Substitutions in a minibinder designed against Ichthyocystis 3-demethoxyubiquinol 3-hydroxylase

The surface covered by the binder was a long, mostly hydrophobic face of 3-demethoxyubiquinol 3-hydroxylase from Ichthyocystis. It was formed chiefly by helices from the middle and the C-terminal end of the target sequence, with basic side chains along one edge. The binder, 70 residues long, laid two helices against it.

Target sequence: MERLIISVDAFLRSMTGTVFSARPVPLPEGDVYPISDHQRKKSVSLLRINHVGEVCAQGLYQGQILSSVNLALQKQLFRAAVEEFDHLYWCLSRLRELDASPSKLLPIWYISSFLIGFFAGSCGDQWSLGFLEETEKQVVRHLEEHLEVLADEDPKSYAIFSVMKKEEQQHQNHANLSGARKLPTPIRNAMWFMSRVMAFVSPKI

Starting binder sequence: VEVVFAFLEETAEEGEEFLDKVIKKDDDDDDDDDDDEEEEEDIRKLLNFYFEMLFAILLALISEMKEERQ

This is the structural model for those sequences.
Amino acid sequence: MERLIISVDAFLRSMTGTVFSARPVPLPEGDVYPISDHQRKKSVSLLRINHVGEVCAQGLYQGQILSSVNLALQKQLFRAAVEEFDHLYWCLSRLRELDASPSKLLPIWYISSFLIGFFAGSCGDQWSLGFLEETEKQVVRHLEEHLEVLADEDPKSYAIFSVMKKEEQQHQNHANLSGARKLPTPIRNAMWFMSRVMAFVSPKI
Amino acid sequence: VEVVFAFLEETAEEGEEFLDKVIKKDDDDDDDDDDDEEEEEDIRKLLNFYFEMLFAILLALISEMKEERQ
């Protein structure tokens, strides 16, 4: 019962944006300059994509926590999920600064990841960690592409994505060291395709 | 399981081909309000691929759960 209540609370906070960050929003080290209207639109697009990625990561963690019988793994996933709320807040904060809103399809993205996490956790720790590792790998891959686009154009968003990438890599590495199995190639490719669909749709809806 | 993996591979190939085409169309036509119906249909089709992949992944996991129980 307690874990279910926490899971529902996480869902509602992810959907409504009623989150606060335990840590301050990362700030750029260099000069901050105005961004063009073209760059603003691009930054909003990338922020929506990465915000959706963090929503999906949260869903995956919560699904895994709910189905896992391993207390140590549950604690690991919970700590990562708490860190992911900081990332959600950072993306929402920057979107708000740019007079933009997140994707309207957040419930769909979250629920999809939650179901995968729930059934993966039901298969066992190695499957659960395998999906976690692959998800974080793909989020990092998207962030790497986005950082290249943002360099020298939007230092505030760049600072946020830089910290997010580092922390997502840490989650990926920790999952691997904790016993993640390598997912079958058809599943990994399907997850990548699904992430590309989310990256295309999220800026538009 | 092997049937589900074959479905995933075939559906992903079809979906990727369609997504690539839609991405190229979007790049070529940056500001056209009259294309809202076409874009909406493209998005709906992409979401259909997304859910097909989702359900296939879930079916693969359910099959794996049965094997672990034995």

In the starting model, the binder's first helix ran from target P184 and P186 past F193 to F200. Its second helix lay across both target segments, reaching from K204 at one end to C123 and W127 at the other. All structures were computed, and the effect of each substitution was inferred from those models rather than measured. Each design was made from the best one so far, called the parent, and compared with it.

Y50F seemed neutral for predicted binding. Binder Y50, in the second helix, lay against target W109, S112, M194, V197 and M198 and hydrogen bonded to S112. Phenylalanine kept all of the packing but, lacking the hydroxyl, lost the hydrogen bond. Farther along, binder E64 lost its packing against target C123. The hydroxyl apparently added little to what the ring provided, and the starting design remained the parent.

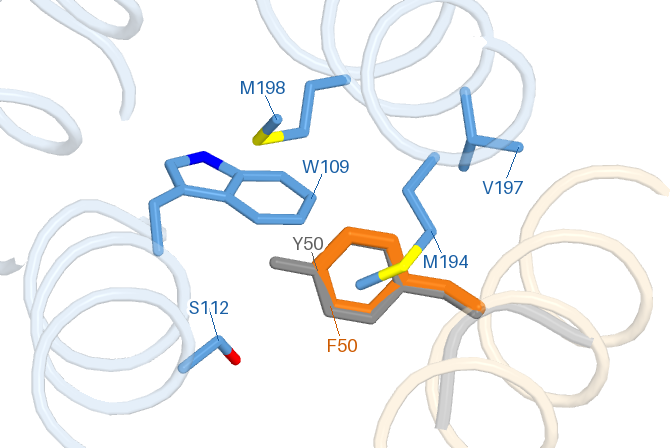
Y50F with target W109, S112, M194, V197 and M198, showing the old side chain in gray, the new one in orange and target residues in blue. The close-ups each come from a single predicted structure, whose polar contacts are dashed; the description keeps to bonds found in a majority of the models.

With V22A, predicted binding stayed where it was. Binder V22, in the first helix, touched target F200, and the smaller alanine still reached that ring. Binder E39 also gained packing against target K204. Since binder L19, I23, D26 and L46 surrounded F200 in the parent, the bulk of the valine was probably dispensable. The substitution was not kept.

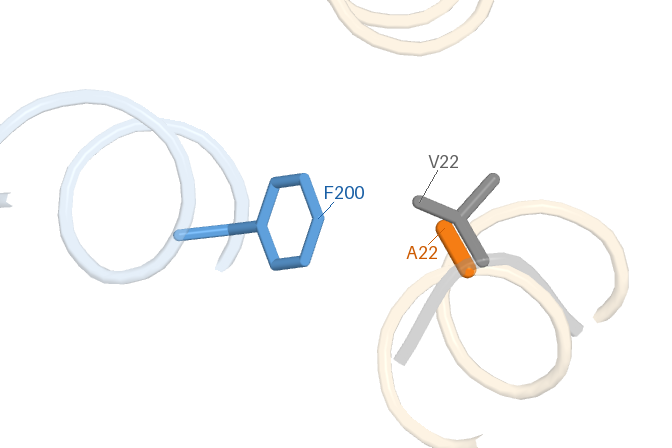
V22A beside target F200.

E39L registered as having little or no effect on computed affinity. Binder E39, in the second helix, had formed a salt bridge with target K204. Leucine gave up that charge pair and instead packed against K204 and F200. The new nonpolar contact may have offset the loss, or the salt bridge may have been worth little, as is common near solvent. Glutamate was retained.

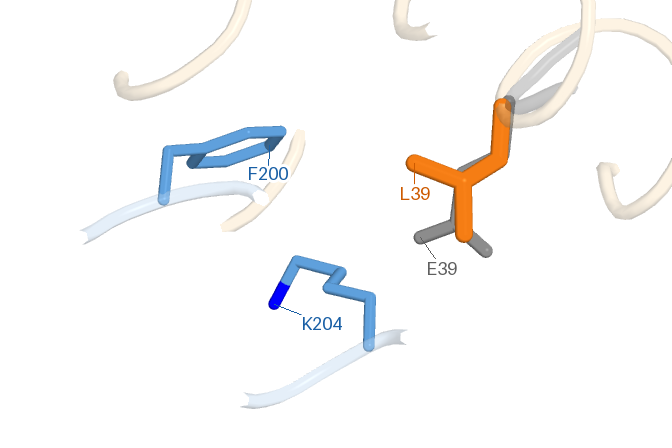
E39L with target F200 and K204.

With L58I in place, the binder was predicted to bind about as well as the parent. Binder L58, in the second helix, rested on target L115, I116 and F119. Isoleucine, which branches closer to the backbone, kept L115 and F119 but no longer reached I116. This hydrophobic patch seemed to accept either shape, and the parent was unchanged.

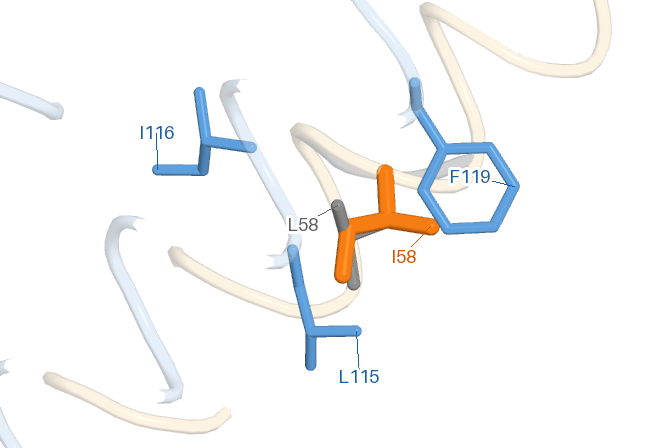
L58I with target L115, I116 and F119.

E9N appeared to make no difference to modelled binding. Binder E9, early in the first helix, lay against target P186 without forming a salt bridge, and asparagine made the same contact. A proline ring offers no charged partner, which may explain why a shorter, neutral side chain served equally well. E9N was not carried forward.

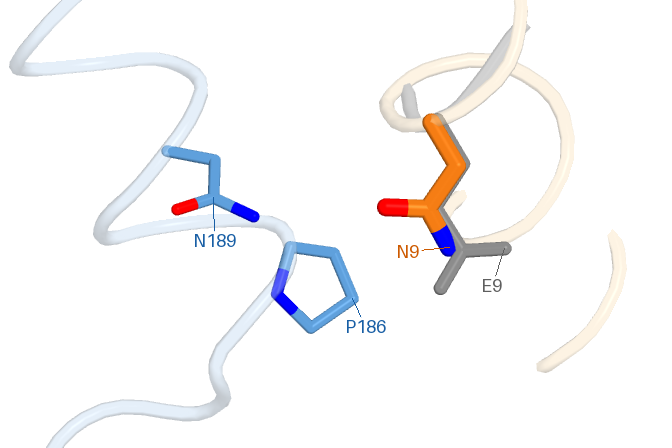
E9N near target P186 and N189.

For E68Q, predicted binding to the target improved. Binder E68, near the end of the second helix, had only grazed target C123. Glutamine packed against C123 and hydrogen bonded to its backbone, while binder M65 lost its contacts with target S122 and C123. An amide can donate a hydrogen bond to a backbone carbonyl, which a charged carboxylate cannot, and this is a likely source of the gain. The E68Q design became the parent.

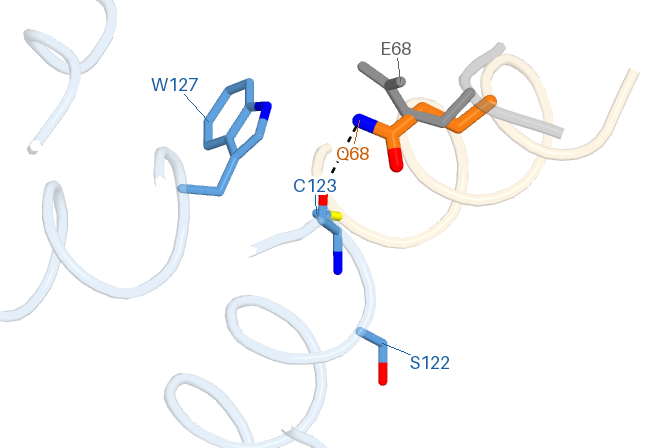
E68Q with target S122, C123 and W127.

Y50F, now made on the parent carrying E68Q, registered no appreciable change in predicted affinity. The binder's ring again stayed against target W109, S112, M194, V197 and M198, and the hydrogen bond to S112 again disappeared. Agreement between the two backgrounds supported the inference that this bond was optional. Tyrosine was retained.

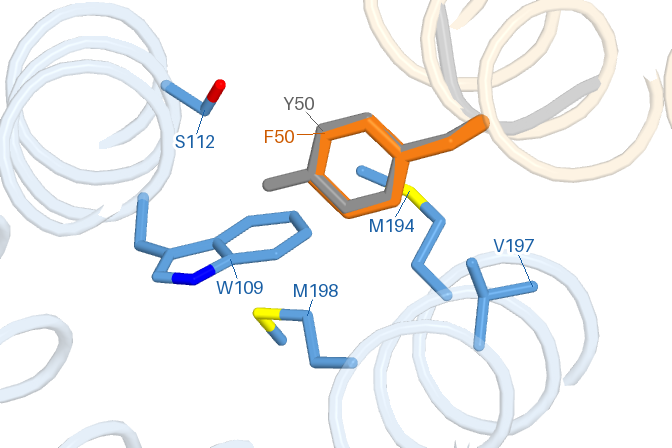
Y50F in the E68Q background, with target W109, S112, M194, V197 and M198.

With L19S in place, the binder was predicted to bind far worse than the parent. Binder L19, in the first helix, had been seated among target F193, R196 and F200. Serine made only glancing contact with F193 and R196 and none with F200, and neighboring binder E16 lost its packing against R196. A small polar side chain probably left the aromatic rings poorly covered, and serine's lower helix propensity may have added to the cost. The substitution was discarded.

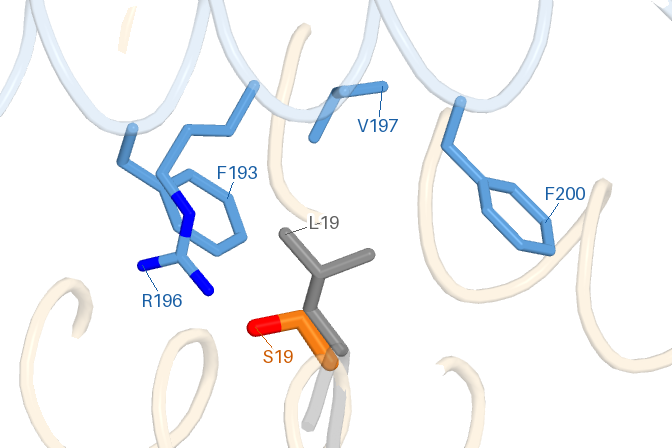
L19S with target F193, R196, V197 and F200.

I57F seemed to hurt predicted binding severely. Binder I57, in the second helix, had fitted against target F131 and A190. Phenylalanine kept A190, left F131 and reached I187, M191 and M194. Elsewhere, binder L8 lost target P186 and I187, binder L61 exchanged target C123 for I116, and binder M65 regained target S122. The pattern suggested that the ring was too large for the site and disturbed the seating of both helices, despite its own new contacts. Isoleucine was retained.

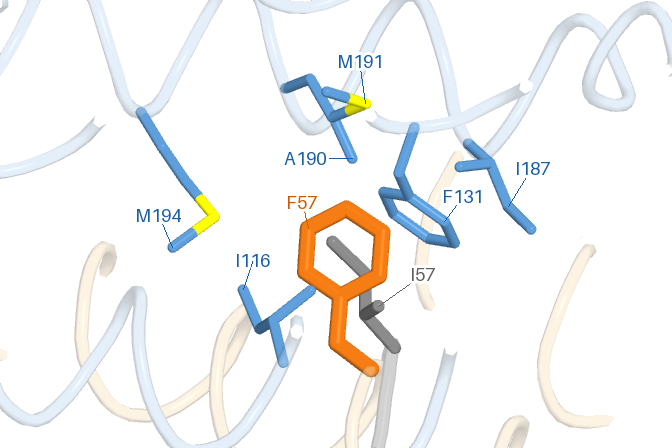
I57F with target I116, F131, I187, A190, M191 and M194.

In the case of E64I, computed binding held steady. Binder E64, late in the second helix, packed against target C123 and W127 and hydrogen bonded to W127. Isoleucine preserved the packing without the hydrogen bond. Around it, binder M65 gained target S122, L61 lost target W127, and Q68 lost its packing against target C123. Either polar or nonpolar chemistry therefore seemed acceptable here, and the parent stood.

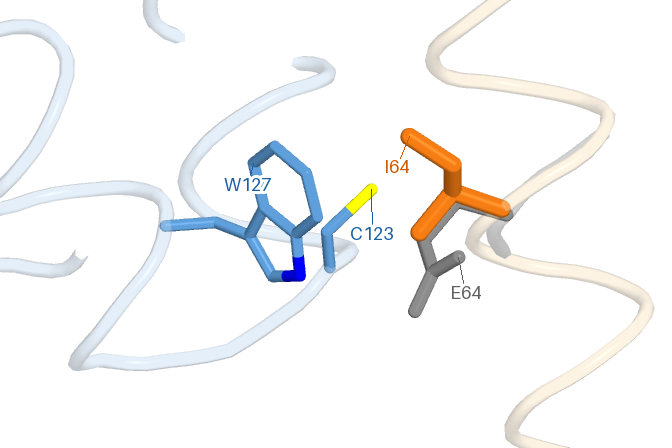
E64I with target C123 and W127.

V22L came out as essentially neutral for predicted affinity. Leucine touched target F200, as valine had in this first-helix position, and binder M65 regained contact with target S122. Together with V22A, this suggested that position 22 was insensitive to size among small and medium aliphatic residues. V22L was not kept.

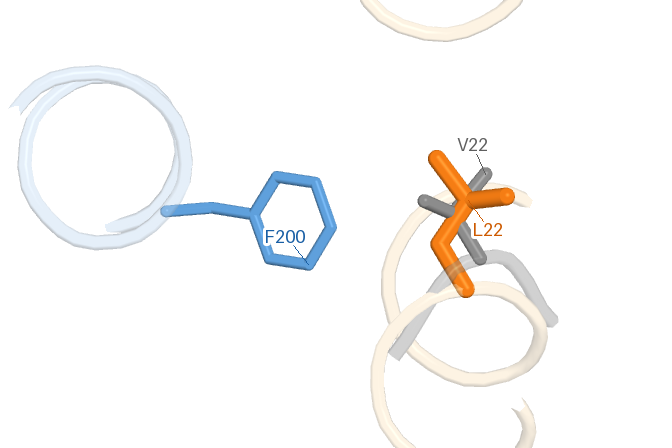
V22L beside target F200.

With F5M in place, the binder was expected to bind much as the parent did. Binder F5, near the start of the first helix, covered target P184, P186 and I187. Methionine reached the same residues, although binder I57 lost contact with target A190. A flexible hydrophobic chain could apparently replace the ring on this proline-rich stretch. The parent was unchanged.

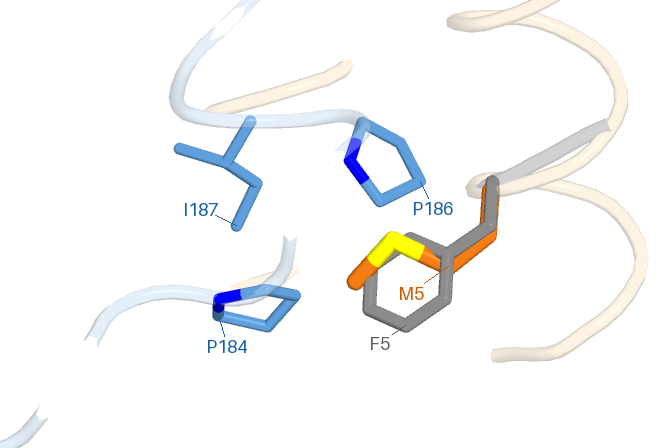
F5M with target P184, P186 and I187.

F49M seemed to leave modelled binding unaltered. Binder F49, in the second helix, leaned on target F193, and methionine did likewise, while binder I43 lost contact with target I205. Nonpolar contact with F193 thus appeared sufficient without a second aromatic ring. The substitution was not carried forward.

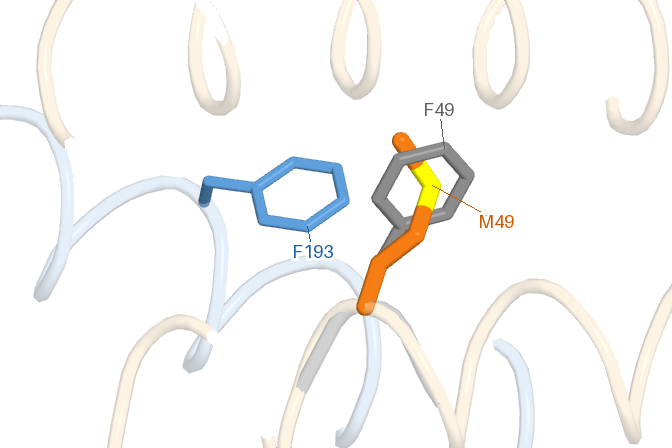
F49M beside target F193.

For V1M, predicted binding to the target improved. The position lay in the loop at the binder's N terminus, where neither valine nor methionine made consistent contact with the target. The contacts therefore did not explain the gain. V1M was kept alongside E68Q in the new parent.

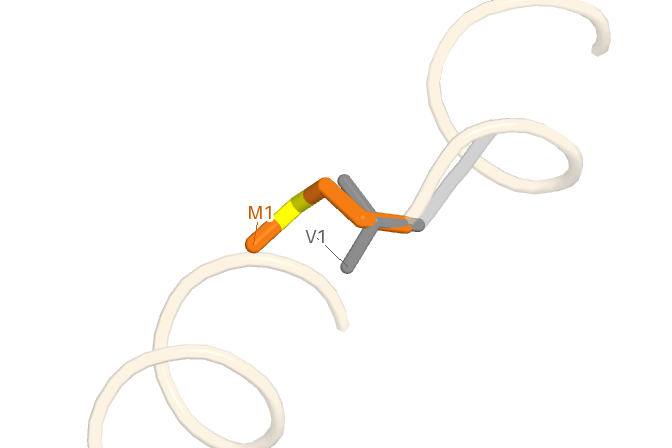
V1M, with no target residue close enough to be drawn.

M53L registered as making little difference to computed affinity. Binder M53, in the second helix, lay against target A190, F193 and M194. Leucine kept these contacts, while nearby binder I57 lost target A190. The site seemed to tolerate a branched hydrophobic residue of similar size, and methionine was retained.

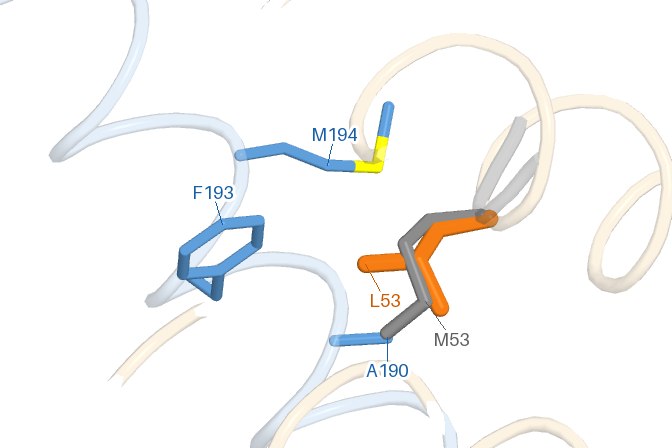
M53L with target A190, F193 and M194.

The best design overall was V1M+E68Q. It was predicted to bind far better than the starting design, and its interface was modelled with confidence.

Final binder sequence: MEVVFAFLEETAEEGEEFLDKVIKKDDDDDDDDDDDEEEEEDIRKLLNFYFEMLFAILLALISEMKEQRQ

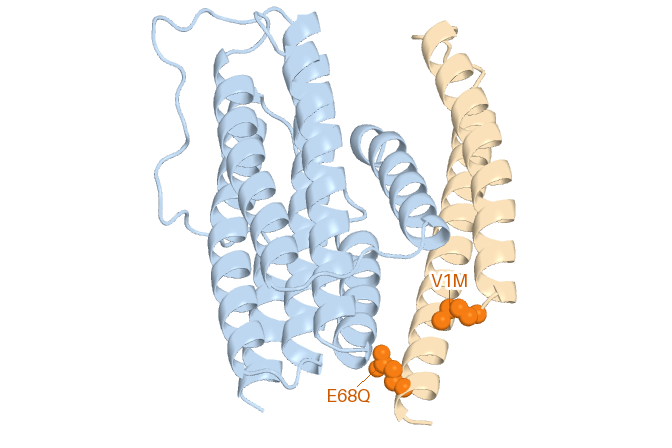
The final complex, with the target in pale blue, the binder in pale orange and the side chains that differ from the start as orange spheres.

Taken together, the predictions favored a continuous hydrophobic face with a close fit at binder positions 19 and 57. They favored leucine at 19, against target F193, R196 and F200, and isoleucine at 57, against target F131 and A190. Serine at the former and phenylalanine at the latter were the choices to avoid, although each was the only alternative tried. Binder L46, L54 and L61 also lay in this face but were never varied. At the edge, glutamine was preferred to glutamate at binder position 68, probably for its hydrogen bond to the target C123 backbone. Methionine was preferred to valine at position 1 for no evident structural reason.

Other binder positions were more permissive in the models. Either aromatic residue tried suited 50, and the nonpolar alternatives tried at 5, 22, 49, 53 and 58 were accepted, as was asparagine at 9. The binder's polar bonds from E39 to target K204, Y50 to target S112 and E64 to target W127 could each be given up when the replacement packed against the target. The salt bridges from binder E16 and D20 to target R196, and from binder D26 to target K204, persisted in the final model, but their value was not tested.